Scientist: The target is an anti-sigma-factor antagonist from Sphingomonadaceae: MIWAASSSARGPVGRPAGDIGDDAREAFLVHLREGVAAAAAGDGEFVVDLSAVEHISATALMALTIARKEAITSDVKIVLARPNPAIREVLEISRYQLIFDIVDDLDADGG

The starting minibinder is: SNEERARLDRALRLFAPKGSALERRVRRVIREESGQDPEKLRRKVIRILLRGMKRLFEKYLPDFPEVIKIFDD

Modelled complex:
Amino acid sequence: MIWAASSSARGPVGRPAGDIGDDAREAFLVHLREGVAAAAAGDGEFVVDLSAVEHISATALMALTIARKEAITSDVKIVLARPNPAIREVLEISRYQLIFDIVDDLDADGG
Amino acid sequence: SNEERARLDRALRLFAPKGSALERRVRRVIREESGQDPEKLRRKVIRILLRGMKRLFEKYLPDFPEVIKIFDD
């Protein structure tokens, strides 16, 4: 897994690339925590850009969940952006749309 | 249909390790019940996968009950 950090008008952006499997879970969580901390120092929004993610495992979804719980404590919202159709289906099957805002576009209005 | 089977196979590969008991159970259900209503089969497979996710999260994240609840629906 490769991670690219950047910024947007909404705040910090993290862009994982490739497969986020069981072996990438710890590194993924470390990056998520860094993005949450950056958003907490800013306007309270952290965007995870999923456009380069080819595969995500259940343990990677657990890392997202841990990061979300920690983000709430810091008044940070994590937004999931631009999942490809296969990743979107995984998020919907796992019902992550119930606890995350999922957007198709980095510059969408959040809706 | 081939499209519905491909979608179920992708979901299975994302949630169940290759060679696992969960993978084998889901593949058996798909094979044995493929002559039934496709939507009923899809819902059954999704329910099995969600229960597997719930057990995994209960094992590794027992202090996160709000996440565990999303798998109950």

Where do they meet?

Colleague: The binder's three helices cover a largely helical target surface, including L61, M62, T65, I66, I93, Y96 and I99, with K69, E89 and R95 supplying charge. Every structure and effect on binding here is computed, not measured.

Scientist: We begin with L8→Y/E39→K, at binder positions without steady target contact. Does that impair binding?

Colleague: No, predicted binding is about the same. Neither new residue engages the target, and the start remains our reference, the best design so far.

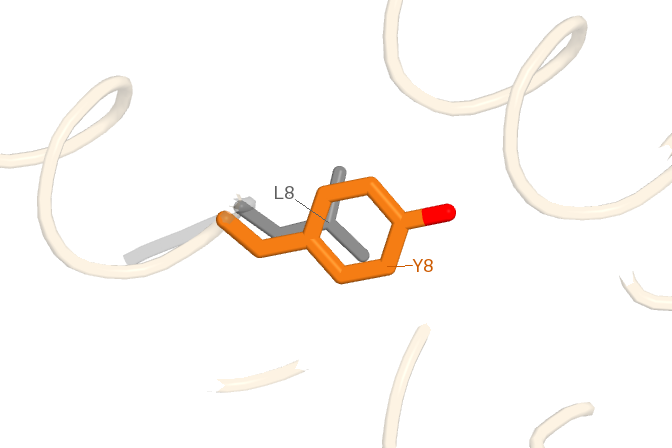
L8→Y, with no target residue near enough to draw; close-ups show old side chains gray, new ones orange and target residues blue. Each close-up shows one of several predicted models, with close polar atoms joined by dashes; the text goes by what most predictions agree on, which may be fewer bonds.

Scientist: Binder L56 rests on target M62, and D63 grazes target K69. Is L56→F/D63→Y better, worse or a tie?

Colleague: Worse, by prediction. No reliable pose emerges, so contacts cannot explain why.

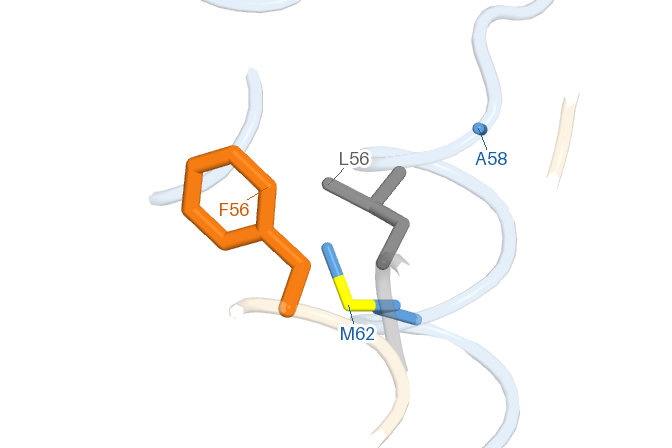
L56→F laid onto the earlier pose, beside target A58 and M62.

Scientist: Binder R42 grazes target E89, L61 meets M62 and I66, and I70 meets R95, Y96 and I99. Is R42→E/L61→R/I70→V worth pursuing?

Colleague: No, it is predicted to bind worse, with uncertain placement. Charging one hydrophobic contact and shortening another may contribute.

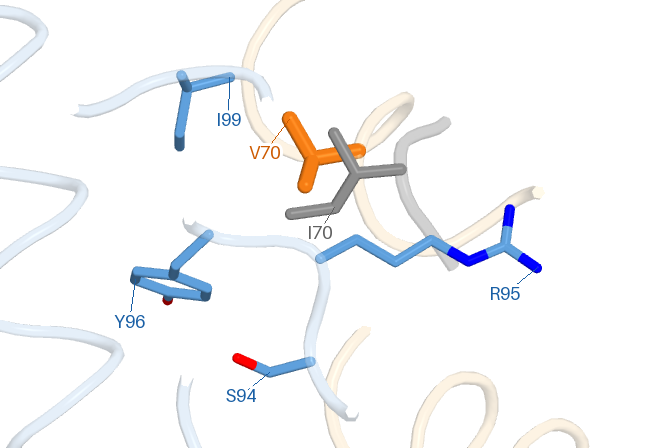
I70→V with target S94, R95, Y96 and I99.

Scientist: Is the interaction likely to be reinforced by L56→E/D72→Y, replacing that contact with target M62 and a glancing one with R95?

Colleague: No, likely undermined, and the pose is unresolved. Both L56 replacements may disturb packing against M62, but neither comes alone.

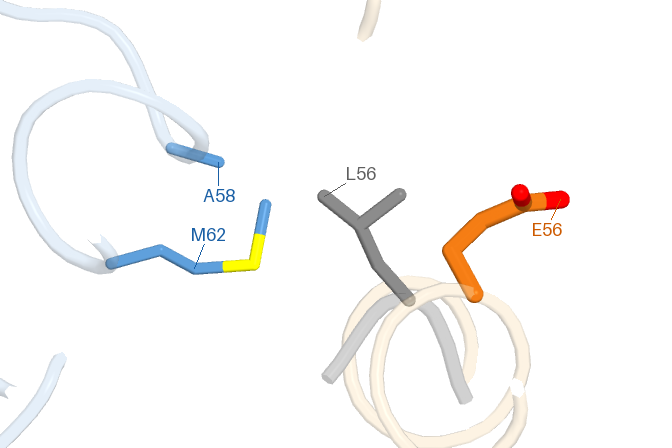
L56→E laid onto the earlier pose, beside target A58 and M62.

Scientist: Binder S20 has no steady partner, while F57 lies against target L61 and M62. Can S20→A/F57→Y out-bind the reference?

Colleague: Yes, by a large predicted margin, and it becomes the reference. Y57 lies against target M62 and hydrogen-bonds to T65 and Y96, while A20 grazes D22. The pose shifts, bringing binder R5 to target R33 and E70. The hydroxyl may suit this partly polar patch, or alanine may steady the first helix.

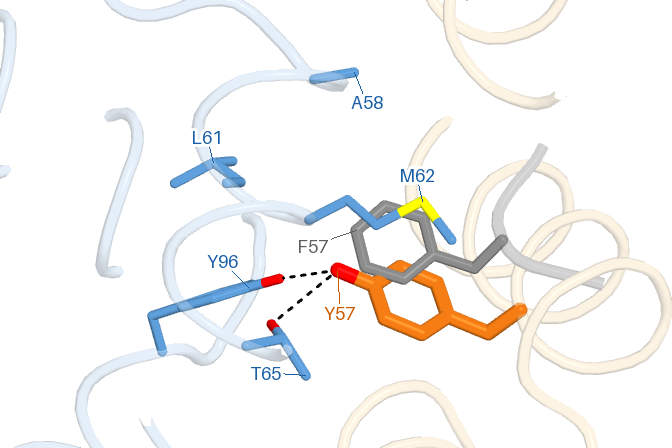
F57→Y with target L61, M62, T65 and Y96.

Scientist: Binder L8 now touches target I66 and E70, F64 touches T65 and K69, and S34 has no steady contact. Does L8→Y/S34→A/F64→L impair binding?

Colleague: No, it improves predicted binding, and all three mutations join the reference. Y8 adds target K69, L64 keeps only K69, and A34 stays clear. Tyrosine may help now that position 8 reaches the target, though its effect is not isolated.

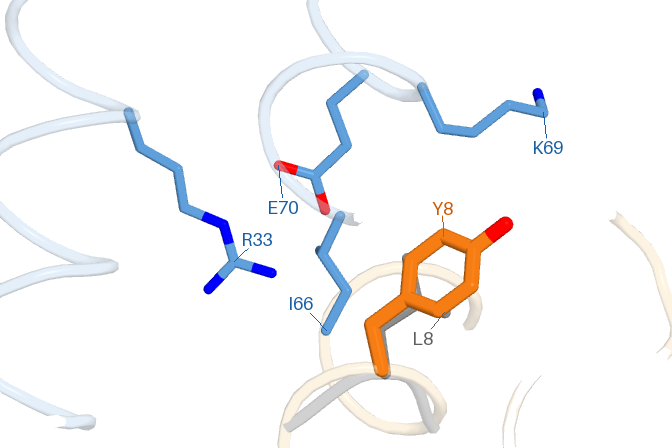
L8→Y with target R33, I66, K69 and E70.

Scientist: Binder L12 nestles among target R25, L29, T59, M62, A63 and I66. A16 touches R25, and E23 hydrogen-bonds to the target's A58 backbone. How would you tag L12→R/A16→L/E23→N?

Colleague: Far worse, as modelled. R12 keeps only I66 and approaches the target's positive R33, L16 meets M62, and N23 merely brushes S57 and A58. Lost hydrophobic packing and charge repulsion are plausible causes.

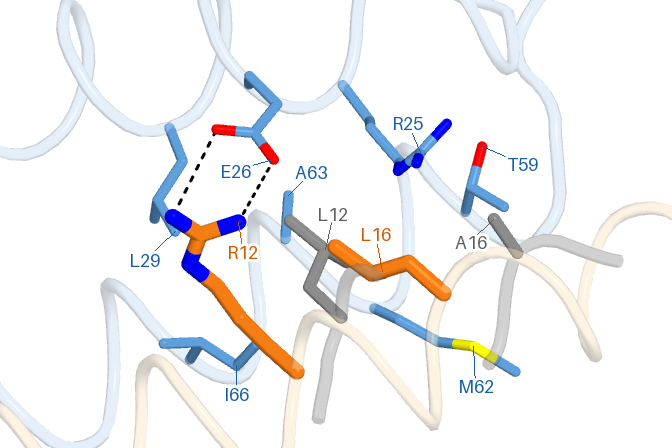
L12→R/A16→L with target R25, L29, T59, M62, A63 and I66.

Scientist: Is E4→M/E23→V/R42→N worth pursuing? Binder E4 grazes target K69, E23 holds A58, and R42 forms a salt bridge with E89.

Colleague: No, predicted binding is far worse. None of the replacements keeps steady contact, and the pose shifts. The lost polar links probably help position the binder.

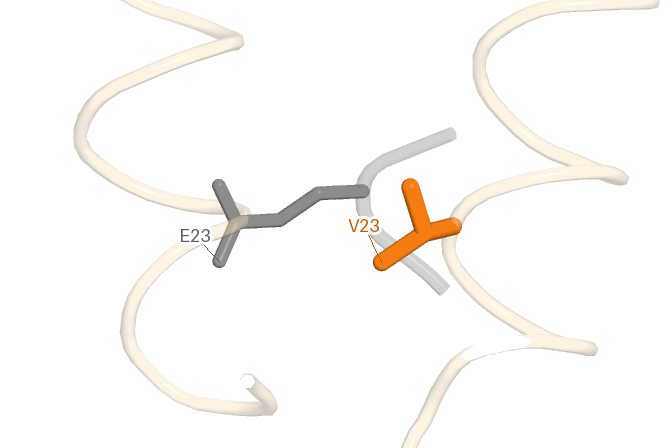
E23→V, with the old binder laid onto the new pose and no target residue near enough to draw.

Scientist: Binder A16 touches target R25, A20 grazes D22, and L64 touches K69. Would A16→S/A20→K/L64→F reinforce the interaction?

Colleague: No, it is expected to undermine it severely. The pose moves, S16 only brushes target D22, and K20 has no steady partner, although F64 adds T65 and I66. The alanines may help seat the first helix.

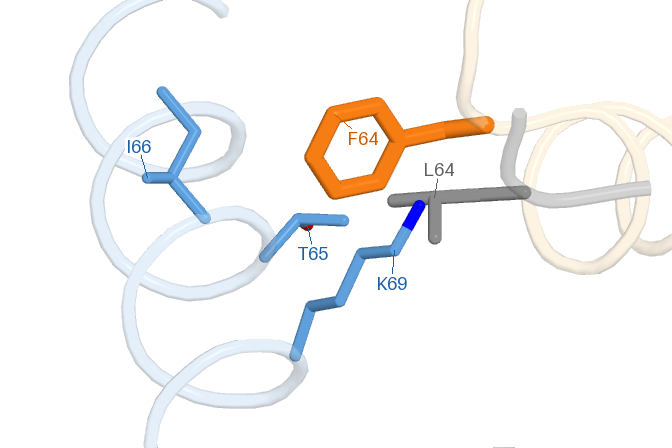
L64→F with target T65, I66 and K69.

Scientist: Can R42→M/V67→L/I70→N out-bind the reference? Binder R42 pairs with target E89, V67 touches T65 and I99, and I70 sits among R95, Y96, L98 and I99.

Colleague: No, it falls far short in the prediction, with no dependable pose. Asparagine probably suits that hydrophobic patch poorly, and methionine cannot keep the salt bridge.

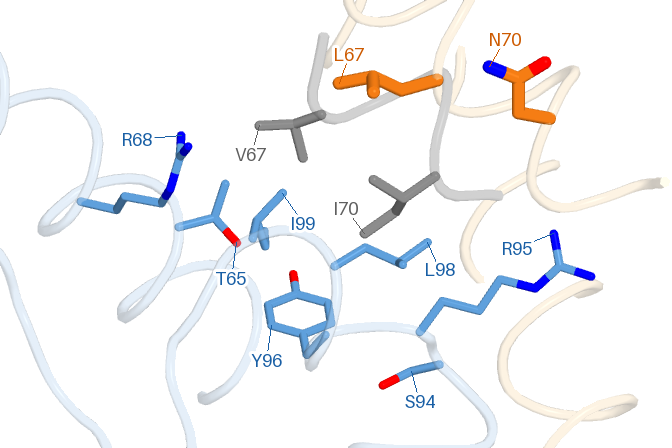
V67→L/I70→N laid onto the earlier pose, with target T65, R95, Y96, L98 and I99.

Scientist: Binder L49 touches target I93, and Y57 hydrogen-bonds to Y96 and the M62 backbone. Does L49→Q/Y57→F impair binding?

Colleague: No, predicted binding is left about intact, and the reference stays. F57 keeps its packing without those bonds, while Q49 keeps I93 and hydrogen-bonds to target S94. Either the hydroxyl matters little or glutamine compensates.

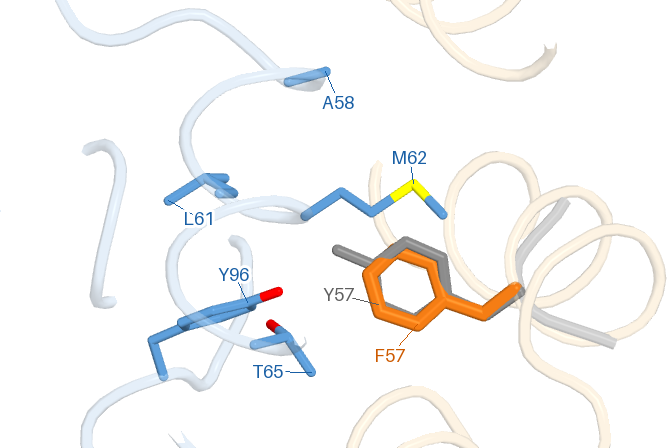
Y57→F with target L61, M62, T65 and Y96.

Scientist: Binder R5 lies against target R33, V67 against T65 and I99, and the D72 backbone bonds to R95. Better, worse or tie for R5→W/V67→H/D72→Q?

Colleague: Far worse, by computation. Yet W5 touches target R33 and E70, H67 adds a hydrogen bond to R68, and Q72 keeps the backbone bond. Those contacts do not explain the drop.

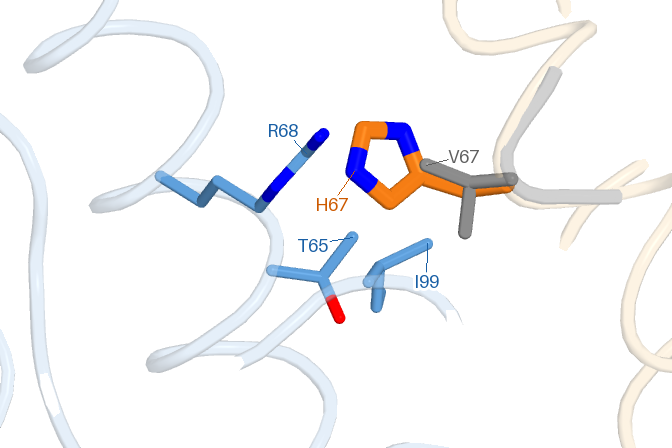
V67→H with target T65, R68 and I99.

Scientist: This round, A16→S/L64→D/D72→A changes residues touching target R25, K69 and R95, respectively. Is it worth pursuing?

Colleague: No, it is predicted to bind far worse and cannot be placed reliably. Making two nonpolar contacts polar may be costly, even with K69 available to pair with aspartate.

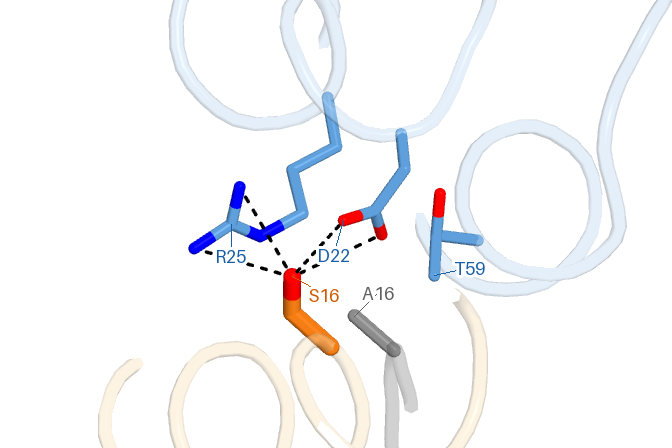
A16→S with target D22, R25 and T59.

Scientist: Binder E4 and A20 graze target K69 and D22, while Y57 bonds to M62 and Y96. Is E4→Q/A20→S/Y57→F likely to reinforce the interaction?

Colleague: No, it is predicted to weaken it greatly. Q4 and S20 lack steady contacts, F57 keeps only its packing, and the pose shifts, recovering some starting contacts. Since F57 is tolerated alongside Q49, suspicion falls on losing A20, without proof.

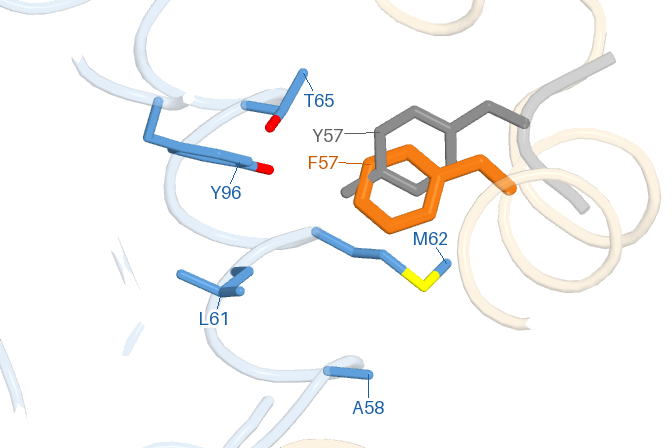
Y57→F with target A58, M62, T65 and Y96.

Scientist: Binder L50 touches target S94 and R95, and L64 touches K69. Can L50→F/L64→F out-bind the reference?

Colleague: No, its modelled binding falls far short. F50 trades target S94 for I93, and F64 again adds T65 and I66. The rings may be too bulky for this pose, despite the added contacts.

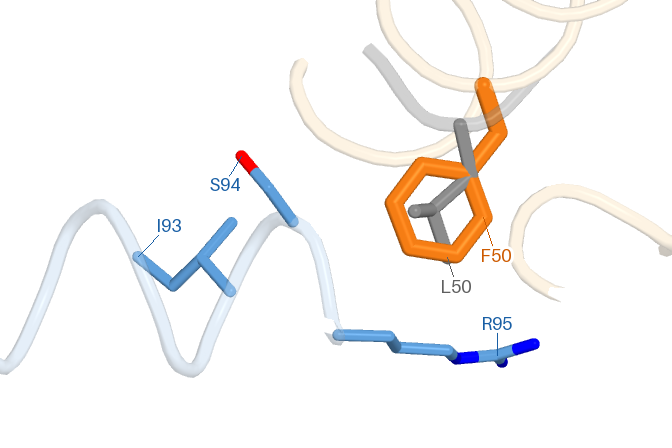
L50→F with target I93, S94 and R95.

Scientist: Binder L50 and the D72 backbone both meet target R95. Does L50→E/D72→P impair binding?

Colleague: Yes, predicted binding is greatly impaired. E50 forms a salt bridge with R95, but P72 loses the backbone bond, and binder I70 and F71 lose target Y96. The new charge pair apparently cannot repay those losses.

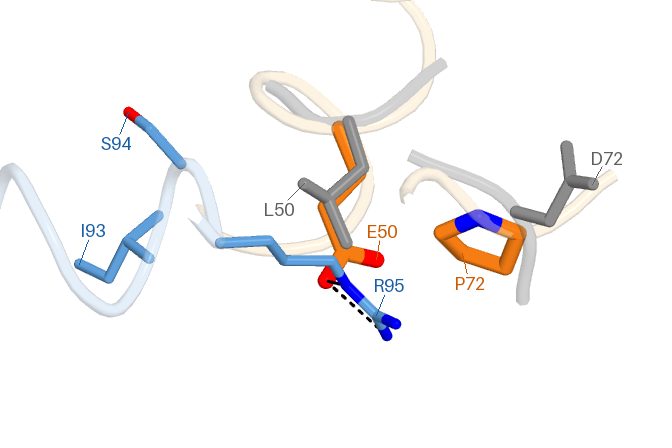
L50→E/D72→P with target I93, S94 and R95.

Scientist: Which design comes out best overall?

Colleague: The one carrying L8→Y/S20→A/S34→A/F57→Y/F64→L, with a confidently modelled interface and far better predicted binding than the start: SNEERARYDRALRLFAPKGAALERRVRRVIREEAGQDPEKLRRKVIRILLRGMKRLYEKYLPDLPEVIKIFDD

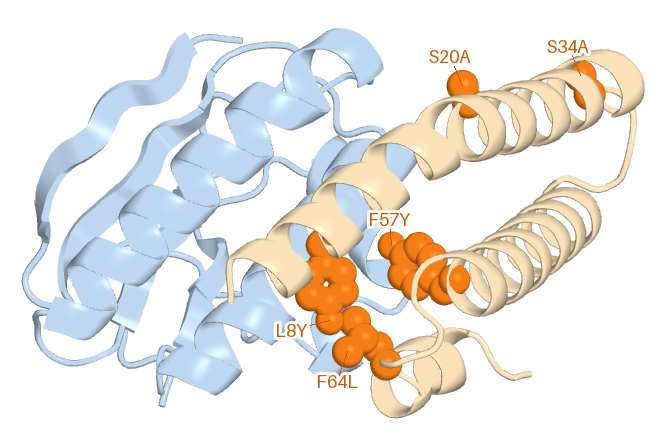
The final complex, target pale blue and binder pale orange, with side chains that differ from the start as orange spheres.

Scientist: So what does this target want from a binder?

Colleague: The predictions favor a hydrophobic centre: binder L12, F15 and an aromatic residue at 57 around target M62, Y8 against I66, and aliphatic L50, V67 and I70 along the target stretch from S94 to I99. They also favor small alanines at binder positions 16 and 20, leucine at 64, and polar links from binder E23 to target A58 and from R42 to E89.

They argue against putting charge at packing positions 12, 50 and 64, enlarging 50 and 64 together, or removing those polar links. Every round combines mutations, so each single-position preference remains an inference.